Designing a minibinder against an Skp family chaperone

The target is an Skp family chaperone for outer membrane proteins, from Negativicoccus succinicivorans.

Target sequence: MFKTSMMTAVLAAGTVLSACAAGTGVLNVDMALQASPKYQPMVQQMQKVEQQYAPQLKAMEADLNQMKTQQEQQQAMQGKYKALIQSYMQDREKATAALQKDLNKATQEVLRDQKLDIILAQPVQIAAKAKDEKVVDVTPEVAAKLKK

Starting binder sequence: MSEEFKKLAIEFLKSVFPVDFEKIFNLMKDDPELRKKFLEALLEYFDDMEKEAEEARKRGDKSPKYQFMSPGLFRVAKKFIKILLKEDSN

Backbone model:
Amino acid sequence: MFKTSMMTAVLAAGTVLSACAAGTGVLNVDMALQASPKYQPMVQQMQKVEQQYAPQLKAMEADLNQMKTQQEQQQAMQGKYKALIQSYMQDREKATAALQKDLNKATQEVLRDQKLDIILAQPVQIAAKAKDEKVVDVTPEVAAKLKK
Amino acid sequence: MSEEFKKLAIEFLKSVFPVDFEKIFNLMKDDPELRKKFLEALLEYFDDMEKEAEEARKRGDKSPKYQFMSPGLFRVAKKFIKILLKEDSN
């Protein structure tokens, strides 16, 4: 898929020189992360986390599905299953922490280098209509920074 | 309904997506119809992801992206969203 970045050039008539620099970046996180040498170790650790938790999450789902009301399900999730859910989230976060830190740094550098106001991470497609600005695909730039 | 459950749900959704769901929900706190539509869209998206993950598992697809996409992950995410939708419908 090809992206065409449309930068709104300096608008005529009375626009000060700094008004035309704003823009939005879009980032394919999966593509960018694959450039990092830390990517494969992260994938392997995530596989272990998912294997570790799969039986417990399946048992939780079965128990929740036996409950008669969503209020009971809510109470169980924030009660007897809260520790399981939190431990699962924590182990997923631990598995991705090092590469997430690298991604945050690379993304901030690209934001600054290209004078963008914001970078939107894919694959989120559920967005309120926000603005009509130029859109720049920053995936190659972020990937280049992650190769280190 | 409880603030504790809402916090847990937001934290779980953040572990599925690198998206600041807390900020998004705060932007919609005064528009319950928009919030409902957002949650419904998110539910549909996770349902699609669960189906894709299950199909990848059945065909033995070892592509790295499917190591982040377990069916159980998306089923838990959907349960959180379904409960959030019920709490908002009055």
């Amino acid at each position: 898929m090809f992206k065409t970045s449309m930068m709104t050039a300096v608008l005529a008539a009375g626009t000060v020189l700094s008004a035309c620099a704003a823009g939005t970046g879009v980032l394919n996180v999966d593509m960018a992360l694959q450039a990092s040498p830390k990517y494969q170790p992260m994938v392997q650790q995530m596989q272990k986390v998912e294997q570790q938790y799969a039986p417990q999450l399946k048992a939780m789902e079965a128990d929740l599905n036996q409950m008669k009301t969503q209020q009971e399900q809510q109470q169980a999730m924030q009660g007897k299953y809260k520790a399981l859910i939190q431990s699962y989230m924590q182990d997923r976060e631990k598995a991705t922490a090092a590469l997430q830190k690298d991604l945050n740094k690379a993304t901030q550098e690209v934001l600054r280098d290209q004078k963008l106001d914001i970078i939107l991470a894919q694959p989120v497609q559920i967005a309120a209509k926000a603005k009509d600005e130029k859109v720049v695909d920053v995936t190659p730039e972020v990937a280049a920074k992650l190769k280190k | 309904m409880s603030e504790e459950f809402k916090k847990l749900a937001i934290e779980f959704l953040k572990s599925v997506f690198p998206v600041d769901f807390e900020k998004i929900f705060n932007l919609m706190k005064d528009d319950p119809e928009l919030r409902k539509k957002f949650l419904e869209a998110l539910l549909e998206y996770f349902d699609d992801m669960e189906k894709e993950a299950e199909e990848a598992r059945k065909r033995g697809d070892k592509s790295p992206k499917y190591q982040f996409m377990s069916p159980g992950l998306f089923r838990v995410a959907k349960k959180f969203i379904k409960i959030l939708l019920k709490e908002d419908s009055n």

Nothing here is measured in a lab: the structures are predicted, and the changes in binding come from a computational model that judges those predicted interfaces.

1. After the L8F and F80L mutations, made together on the starting design, does binding to the target go down? Result: Yes, predicted binding goes down by a large margin, and the starting design stays the current lead. In the lead, the binder's Leu8 (helix 1) rests against the target's Ile85, while its Phe80 (helix 5) covers the target's Met77 and Ile85. The candidate has no pose reliable enough to show new contacts. Perhaps swapping the larger and smaller side chains around Ile85 spoils the fit, but the pair cannot be separated here.

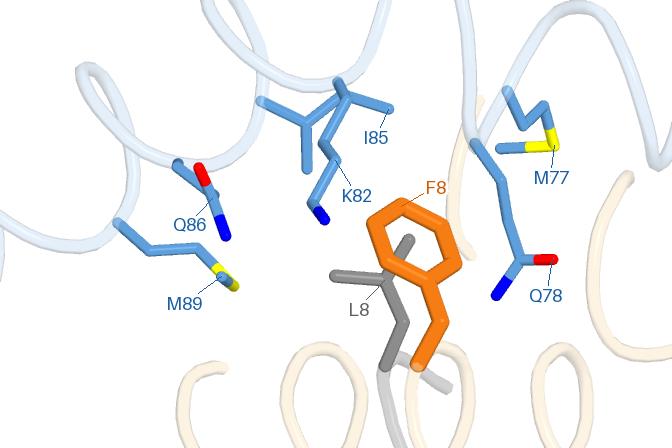
The L8F mutation, with the old side chain in gray, the new one in orange, and target residues including Met77, Ile85 and Met89 in blue. The close-ups each come from a single predicted structure, whose polar contacts are dashed; the discussion ignores those that don't recur across predictions.

2. Pick the right word for the predicted binding of a candidate with F12K, L42V, F80V and K86A: stronger or weaker? Result: Weaker, by a large margin, so the lead is unchanged. The binder's Phe12 (helix 1) sits among the target's Ile85, Tyr88 and Met89. Phe80 covers Met77 and Ile85, Lys86 lies along Gln70, and Leu42 has no steady target contact. The model does not settle on a trustworthy pose for the candidate. A likely problem is the charge that F12K brings to a largely greasy patch, though three other mutations came with it.

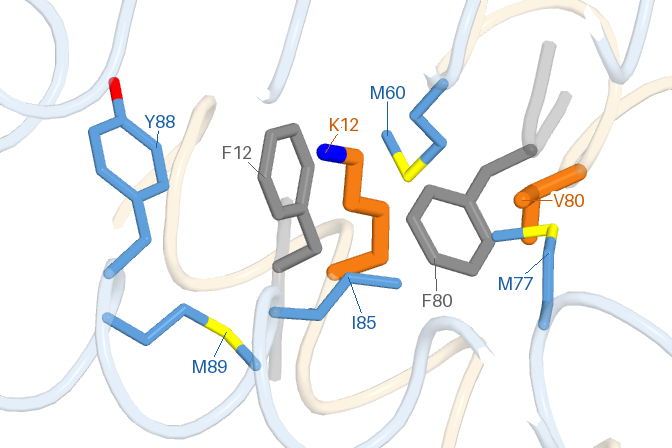
The F12K and F80V mutations near the target's Met60, Met77, Ile85, Tyr88 and Met89.

3. Does combining L8A with K86R impair binding of this binder to the target? Result: Yes, predicted binding is badly impaired, and the starting design remains the lead. Leu8 touches the target's Ile85, but Ala8 has no steady target contact. Arg86 still lies along Gln70, as Lys86 did. The pose shifts: the binder's Asp48 gains a salt bridge with the target's Lys3, while the Phe5 backbone loses its hydrogen bond to Gln78. Alanine is probably too short to fill the space that leucine occupied beside Ile85.

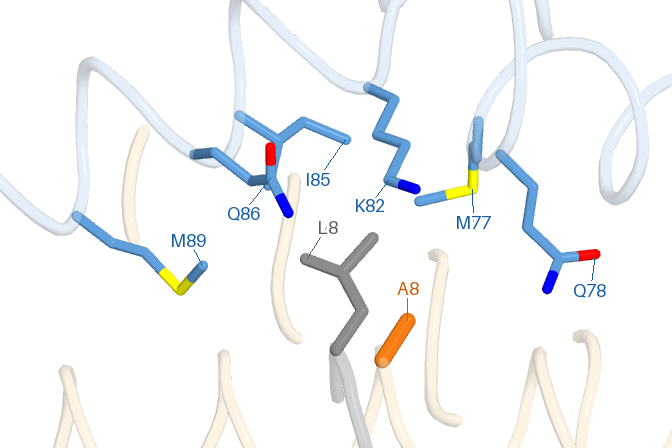
The L8A mutation beside the target's Ile85, with Met77, Gln78, Lys82, Gln86 and Met89 also drawn.

4. After E11D, A41T, L42F and R75A, does the binder bind the target more or less avidly? Result: Less avidly, the model predicts; the drop is plain, and the lead stays put. Asp11 still touches the target's Met89, as Glu11 did. Residues 41 and 42 on helix 3 have no steady target contact before or after. Arg75 on helix 5 forms a salt bridge with the target's Glu61; Ala75 still touches Glu61 but cannot form that bridge. Losing this charge pairing may contribute, although the pose also shifts and Ser15 loses its backbone hydrogen bond to Arg92.

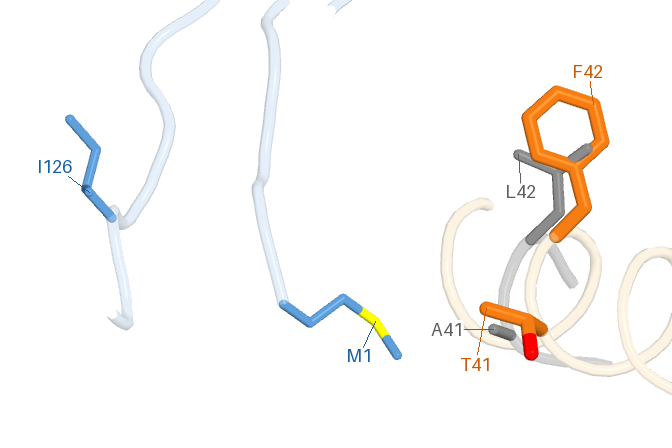
The A41T and L42F mutations on helix 3, with the target's Met1 and Ile126 drawn.

5. What happens to binding if we go with S15L, R35K, Y45R and G72S? Result: It improves, according to the prediction, and this candidate becomes the current lead. Ser15 touched the target's Met89 and made a backbone hydrogen bond to Arg92; Leu15 gives up that bond and lies against Met89 and Glu93. Residues 35 and 45 have no steady target contact before or after. Gly72 was only near Glu61, whereas Ser72 hydrogen-bonds to Glu50 through its backbone and side chain. The added hydroxyl may help, but no single mutation is isolated. Elsewhere, the Phe68 backbone gains a hydrogen bond to Arg92.

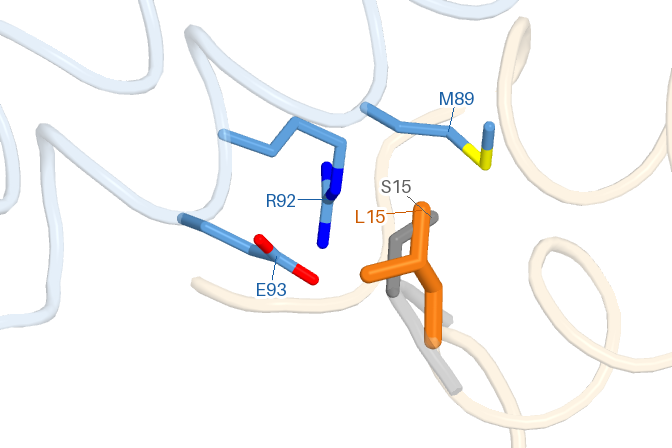
The S15L mutation near the target's Met89, Arg92 and Glu93.

6. From this new lead, after the F12M and V76Q mutations, does binding to the target go down? Result: Yes, predicted binding falls sharply, and the lead is kept. Phe12 fills a site formed by the target's Ile85, Tyr88 and Met89; Val76 on helix 5 lies against Leu57 and Met60. The candidate's pose is too uncertain to say where Met12 and Gln76 end up. Methionine is greasy but lacks phenylalanine's aromatic ring, which may matter here. V76Q could be equally to blame.

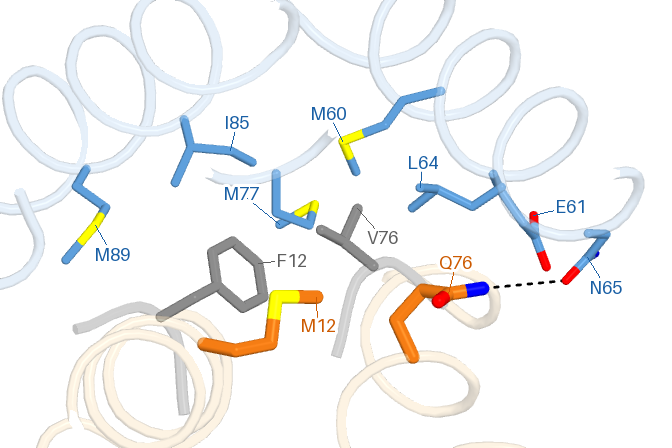
The V76Q and F12M mutations, with target residues including Met60, Leu64, Ile85 and Met89.

7. Pick the right word for the predicted binding of the S70R and S72K candidate: stronger or weaker? Result: Weaker, and by a lot; the lead does not change. Ser70, in the loop before helix 5, hydrogen-bonds to the target's Arg92, while Ser72 hydrogen-bonds to Glu50. Arg70 instead lies against Glu50, and Lys72 reaches Ala54 and Lys58, so both serines' hydrogen bonds are gone. Placing a positive lysine beside the target's positive Lys58 is probably unfavorable.

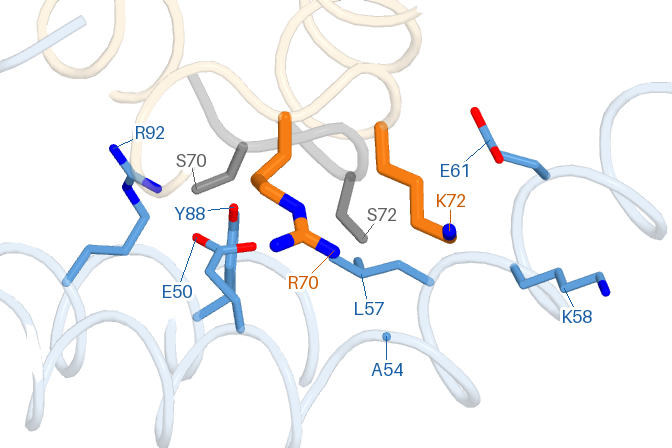
The S72K and S70R mutations near the target's Glu50, Ala54, Lys58, Tyr88 and Arg92.

8. Does L8F, paired with I83L, impair binding of this binder to the target? Result: No; predicted binding is left about where it was, and the lead is retained. Leu8 touches only the target's Ile85, while Phe8 spreads over Gln78, Lys82, Ile85 and Gln86. Leu83 keeps the Ile83 contacts with Gln70, Gln73 and Gln74. Against those added contacts, the binder's Glu4 loses its salt bridge with Lys82 and Val76 loses Met60. These gains and losses may roughly cancel.

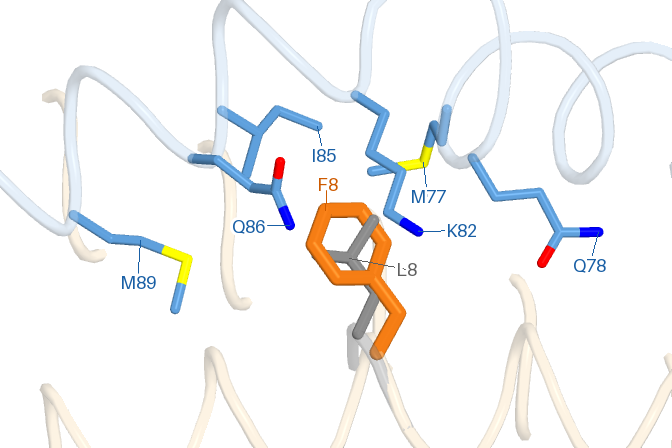
The L8F mutation among the target's Gln78, Lys82, Ile85 and Gln86.

9. After L15N and E87R, does the binder bind the target more or less avidly? Result: Apparently neither; predicted binding looks about unchanged, and the lead stays. Leu15 touches the target's Met89 and Glu93, and Asn15 keeps only Met89. Residue 87 has little to do with the target: Glu87 is merely near Gln70, and Arg87 has no steady contact. Glu11 gains Met89, while Pro71 loses Glu50. The retained Met89 contact may be why a polar side chain is tolerated at position 15.

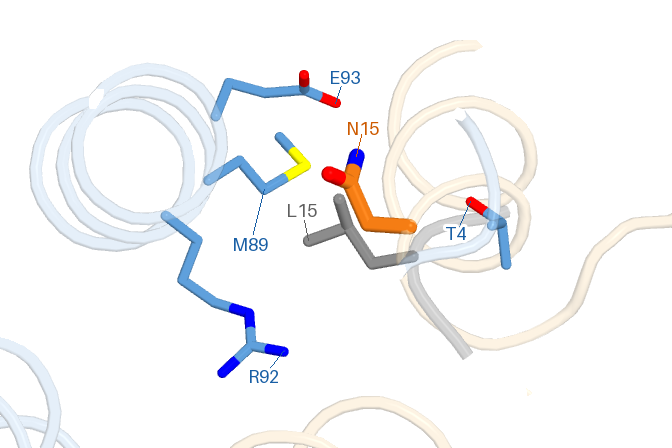
The L15N mutation near the target's Met89, Arg92 and Glu93, with Thr4 also drawn.

10. What happens to binding if we go with E11Q, K62N, P71R and L73V? Result: Nothing much; it is predicted to be about the same, so the lead holds. Gln11 touches the target's Met89 more firmly than Glu11 did, and the Asn62 backbone gains a hydrogen bond to Tyr39. Pro71 rests on Glu50, a contact Arg71 loses. Val73 keeps Leu73's contact with Arg92 and its backbone hydrogen bond to Tyr88. That bond does not use the side chain, which may help explain why the shorter valine is tolerated.

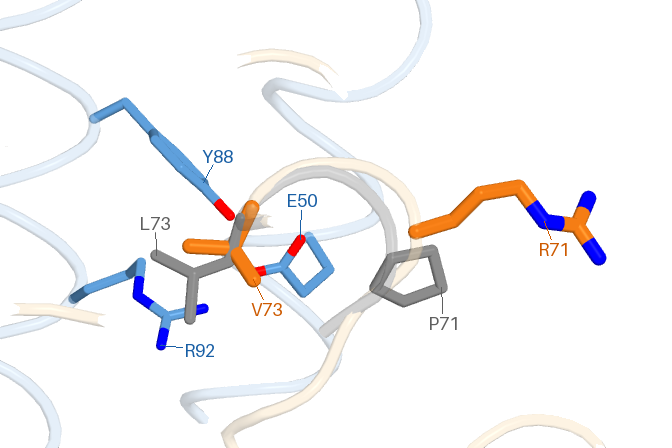
The L73V and P71R mutations near the target's Glu50, Tyr88 and Arg92.

11. After the E11M and V76T mutations, does binding to the target go down? Result: Yes, it is predicted to go down plainly, and the lead is not replaced. Met11 makes firmer contact with the target's Met89 than Glu11 did. Val76 lies against Leu57 and Met60, but Thr76 only grazes them. Threonine is close to valine in size but carries a polar hydroxyl, which may suit this greasy spot less well. Pro71 also loses its contact with Glu50.

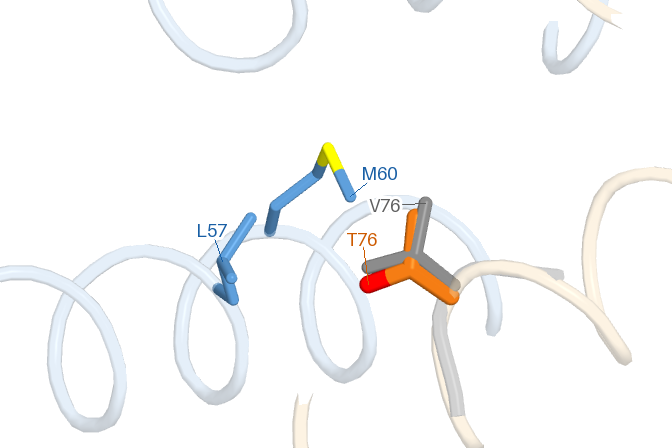
The V76T mutation beside the target's Leu57 and Met60.

12. Pick the right word for the predicted binding of a candidate with L8Q, P64H, R75Q and V76I: stronger or weaker? Result: Weaker, by a wide margin, and the lead survives. Gln8 still touches the target's Ile85, but it is polar where leucine was greasy, a probable mismatch. Pro64 on helix 4 touches Gln34; His64 has no steady contact. Residue 75 moves from Lys58 to Glu61, and Ile76 keeps Val76's contacts with Leu57 and Met60. The Phe5 backbone also loses its hydrogen bond to Gln78. The four mutations cannot be ranked by blame.

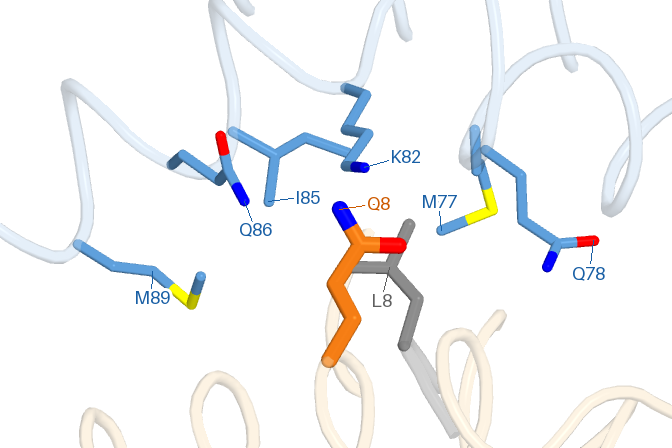
The L8Q mutation beside the target's Ile85, with Met77, Gln78, Lys82, Gln86 and Met89 also drawn.

13. Does the set L8I, K65Q, F68Y and S72N impair binding of this binder to the target? Result: Yes, predicted binding is plainly impaired, and the lead remains. Ile8 trades the target's Ile85 for Gln78 and Lys82, while Gln65 stays at the margin near Asp30 and Tyr39. Phe68 on helix 4 touches Leu33 and Met42 and makes a backbone hydrogen bond to Arg92. Tyr68 loses these, hydrogen-bonds to Asp30 and lies against Tyr39, Val43 and Met46. Asn72 lacks Ser72's hydrogen bonds to Glu50 and touches Ala54 and Leu57. Tyrosine's polar hydroxyl may favor the new placement near Asp30.

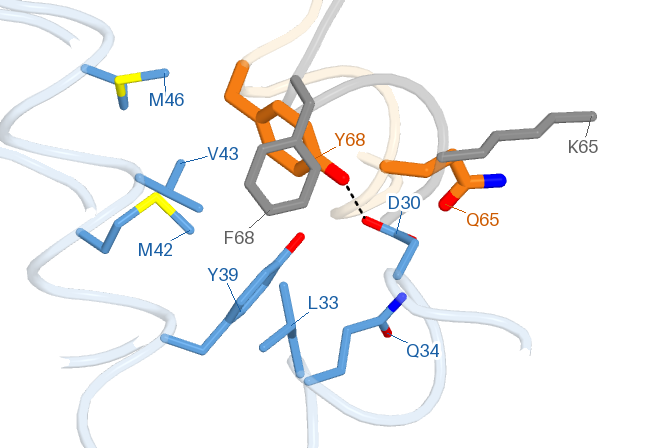
The F68Y and K65Q mutations, with target residues including Asp30, Leu33, Tyr39, Met42 and Met46.

14. After L15A, K65I, P71S and F80L, does the binder bind the target more or less avidly? Result: Far less avidly, by the model's prediction, so the lead is unchanged. In the lead, Leu15 touches the target's Met89 and Glu93, Pro71 rests on Glu50, Phe80 covers Met77 and Ile85, and Lys65 is only near Asp30. The prediction gives no dependable replacement for these contacts. The loss of Phe80's aromatic ring is a reasonable suspect, but nothing here isolates it.

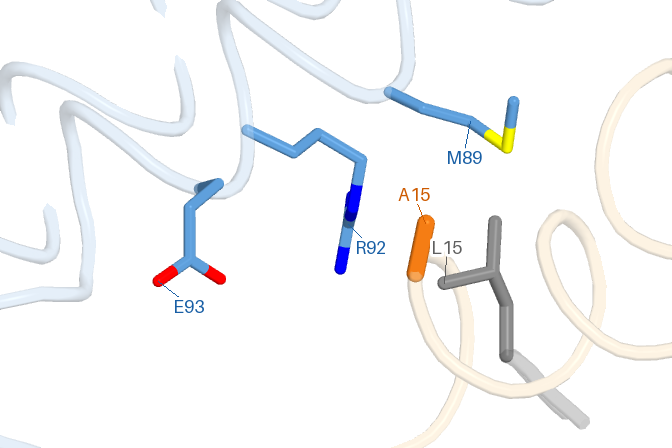
The L15A mutation near the target's Met89, Arg92 and Glu93.

15. What happens to binding if we go with I83N and E87R? Result: Nothing really; predicted binding is roughly unchanged, and the lead stays. Ile83 on helix 5 lies against the target's Gln70, Gln73 and Gln74. Asn83 gives up Gln70 but hydrogen-bonds to Gln73 and still touches Gln74. Arg87, like Glu87, is only marginally near Gln70. Asparagine is polar, as are the surrounding glutamines, which may compensate for the greasy contact it loses.

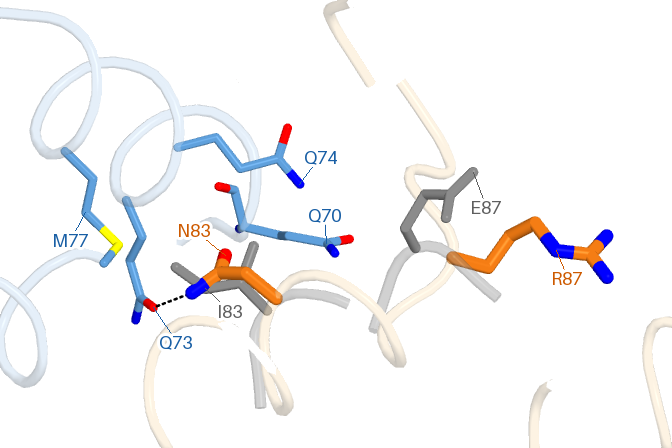
The I83N and E87R mutations near the target's Gln70, Gln73, Gln74 and Met77.

16. L8F and F80L return as a pair, this time on the current lead: does binding to the target go down? Result: Yes, the model predicts a large drop, and the lead is kept. This time the pose is readable. Phe8 touches the target's Met77 and Ile85, but Leu80 keeps only Met77, losing Phe80's contact with Ile85. The binder's Ser2 loses its hydrogen bond to Gln78, and Glu4 its salt bridge with Lys82. Since L8F with I83L left binding level, the smaller, non-aromatic Leu80 is the likelier weak point.

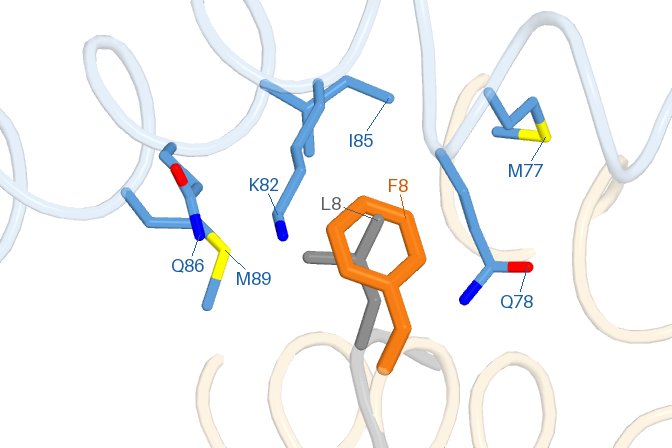
The L8F mutation in the current lead, near the target's Met77, Ile85 and Met89.

17. Pick the right word for the predicted binding of a candidate with F5L, Q67R, V76F and F80M: stronger or weaker? Result: Weaker, with a large drop, and the lead stands. Phe5 on helix 1 touches the target's Gln74 and Met77, and its backbone hydrogen-bonds to Gln78. Gln67 touches Val43, Val76 lies against Leu57 and Met60, and Phe80 covers Met77 and Ile85. No new contacts can be trusted in this candidate. Two aromatic rings that meet Met77 are removed at once, which may be costly, but the other two mutations could also contribute.

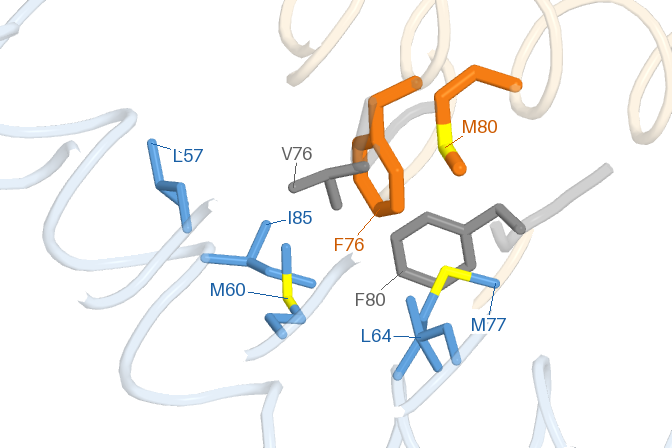
The V76F and F80M mutations near the target's Leu57, Met60, Leu64, Met77 and Ile85.

18. Does L8K together with S70H impair binding of this binder to the target? Result: Yes, predicted binding is severely impaired, and the lead does not move. Leu8 touches the target's Ile85, and Ser70 hydrogen-bonds to Arg92. The candidate's own pose is too unsure to show what replaces either contact. A charged lysine is probably a poor substitute for leucine beside greasy Ile85, though S70H may share the blame.

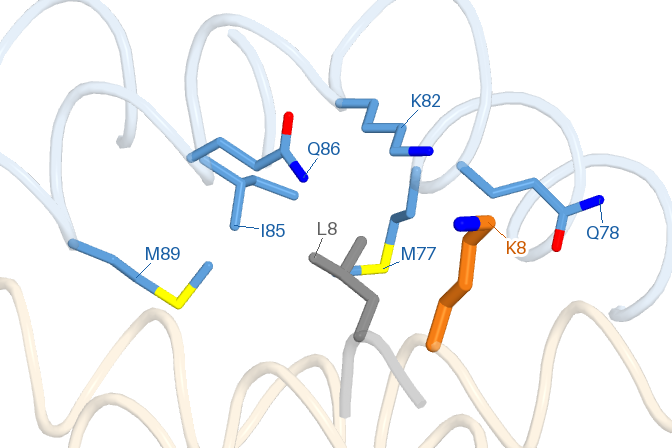
The L8K mutation laid onto the earlier design's pose, near the target's Met77, Lys82, Ile85 and Met89.

19. After S70T and R75L, does the binder bind the target more or less avidly? Result: More avidly, the model predicts; the gain is plain, and this candidate becomes the lead. Ser70 hydrogen-bonds to the target's Arg92, while Thr70 does so to Glu50, Tyr88 and Arg92. Arg75 sat beside Lys58, a like charge; Leu75 lies against Leu57, Lys58 and Glu61. Removing that repulsion may help, but the two mutations are not separated. Pro64 also gains Leu33 and Tyr39, while Leu15 loses Glu93 and Val76 loses Met60.

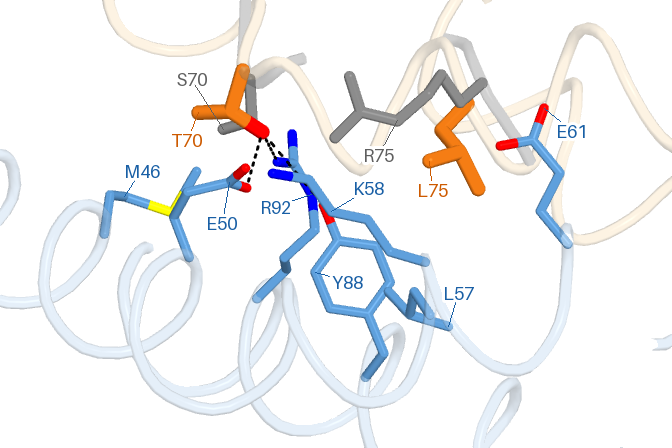
The S70T and R75L mutations, with target residues including Glu50, Leu57, Lys58, Glu61 and Arg92.

The last candidate is the best design overall. It carries S15L, R35K, Y45R, S70T, G72S and R75L relative to the start, and its interface is predicted with confidence.

Final binder sequence: MSEEFKKLAIEFLKLVFPVDFEKIFNLMKDDPELKKKFLEALLERFDDMEKEAEEARKRGDKSPKYQFMTPSLFLVAKKFIKILLKEDSN

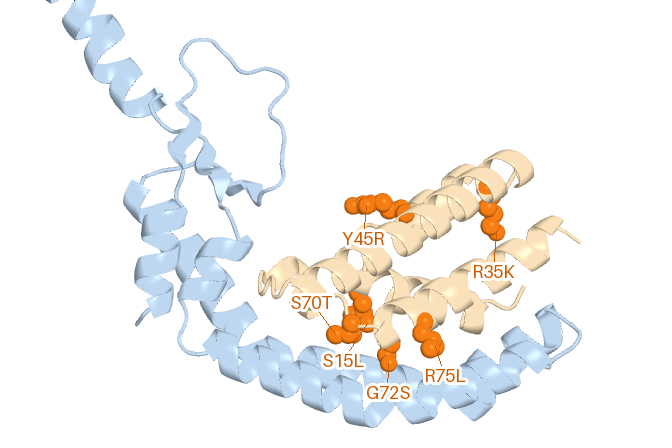
The whole final complex, with the target in pale blue, the binder in pale orange, and the side chains that differ from the start as orange spheres.

What this target wants from a binder

The predictions favor greasy side chains where helices 1 and 5 meet the target's Met77, Ile85, Tyr88 and Met89. Phe12 and Phe80 look worth keeping: every candidate that replaces either one falls far behind, though always alongside other mutations. Phe5 belongs to the same surface, but its only replacement came in a crowded set. At position 8, leucine works and phenylalanine is tolerated in one pairing; alanine, glutamine and lysine all appear in much weaker candidates.

Around the target's Glu50 and Arg92, small hydroxyl side chains are favored: threonine at 70 and serine at 72. Bulky or charged replacements there accompany losses. At 75, leucine suits the final pose beside Leu57 and Lys58, although arginine had a useful partner in Glu61 in the starting pose. Val76 favors a modest greasy side chain; polar replacements do worse, and isoleucine and phenylalanine were tried only in failing sets. Phe68 also looks better left alone than changed to tyrosine, with the same caution about combined mutations.

Other positions are more forgiving. Asparagine at 15 or 83, and valine at 73, each appear in candidates that hold level. The main things to avoid are charge or polarity against the greasy patch, loss of its aromatic rings, and positive charge near Lys58 without a negative partner.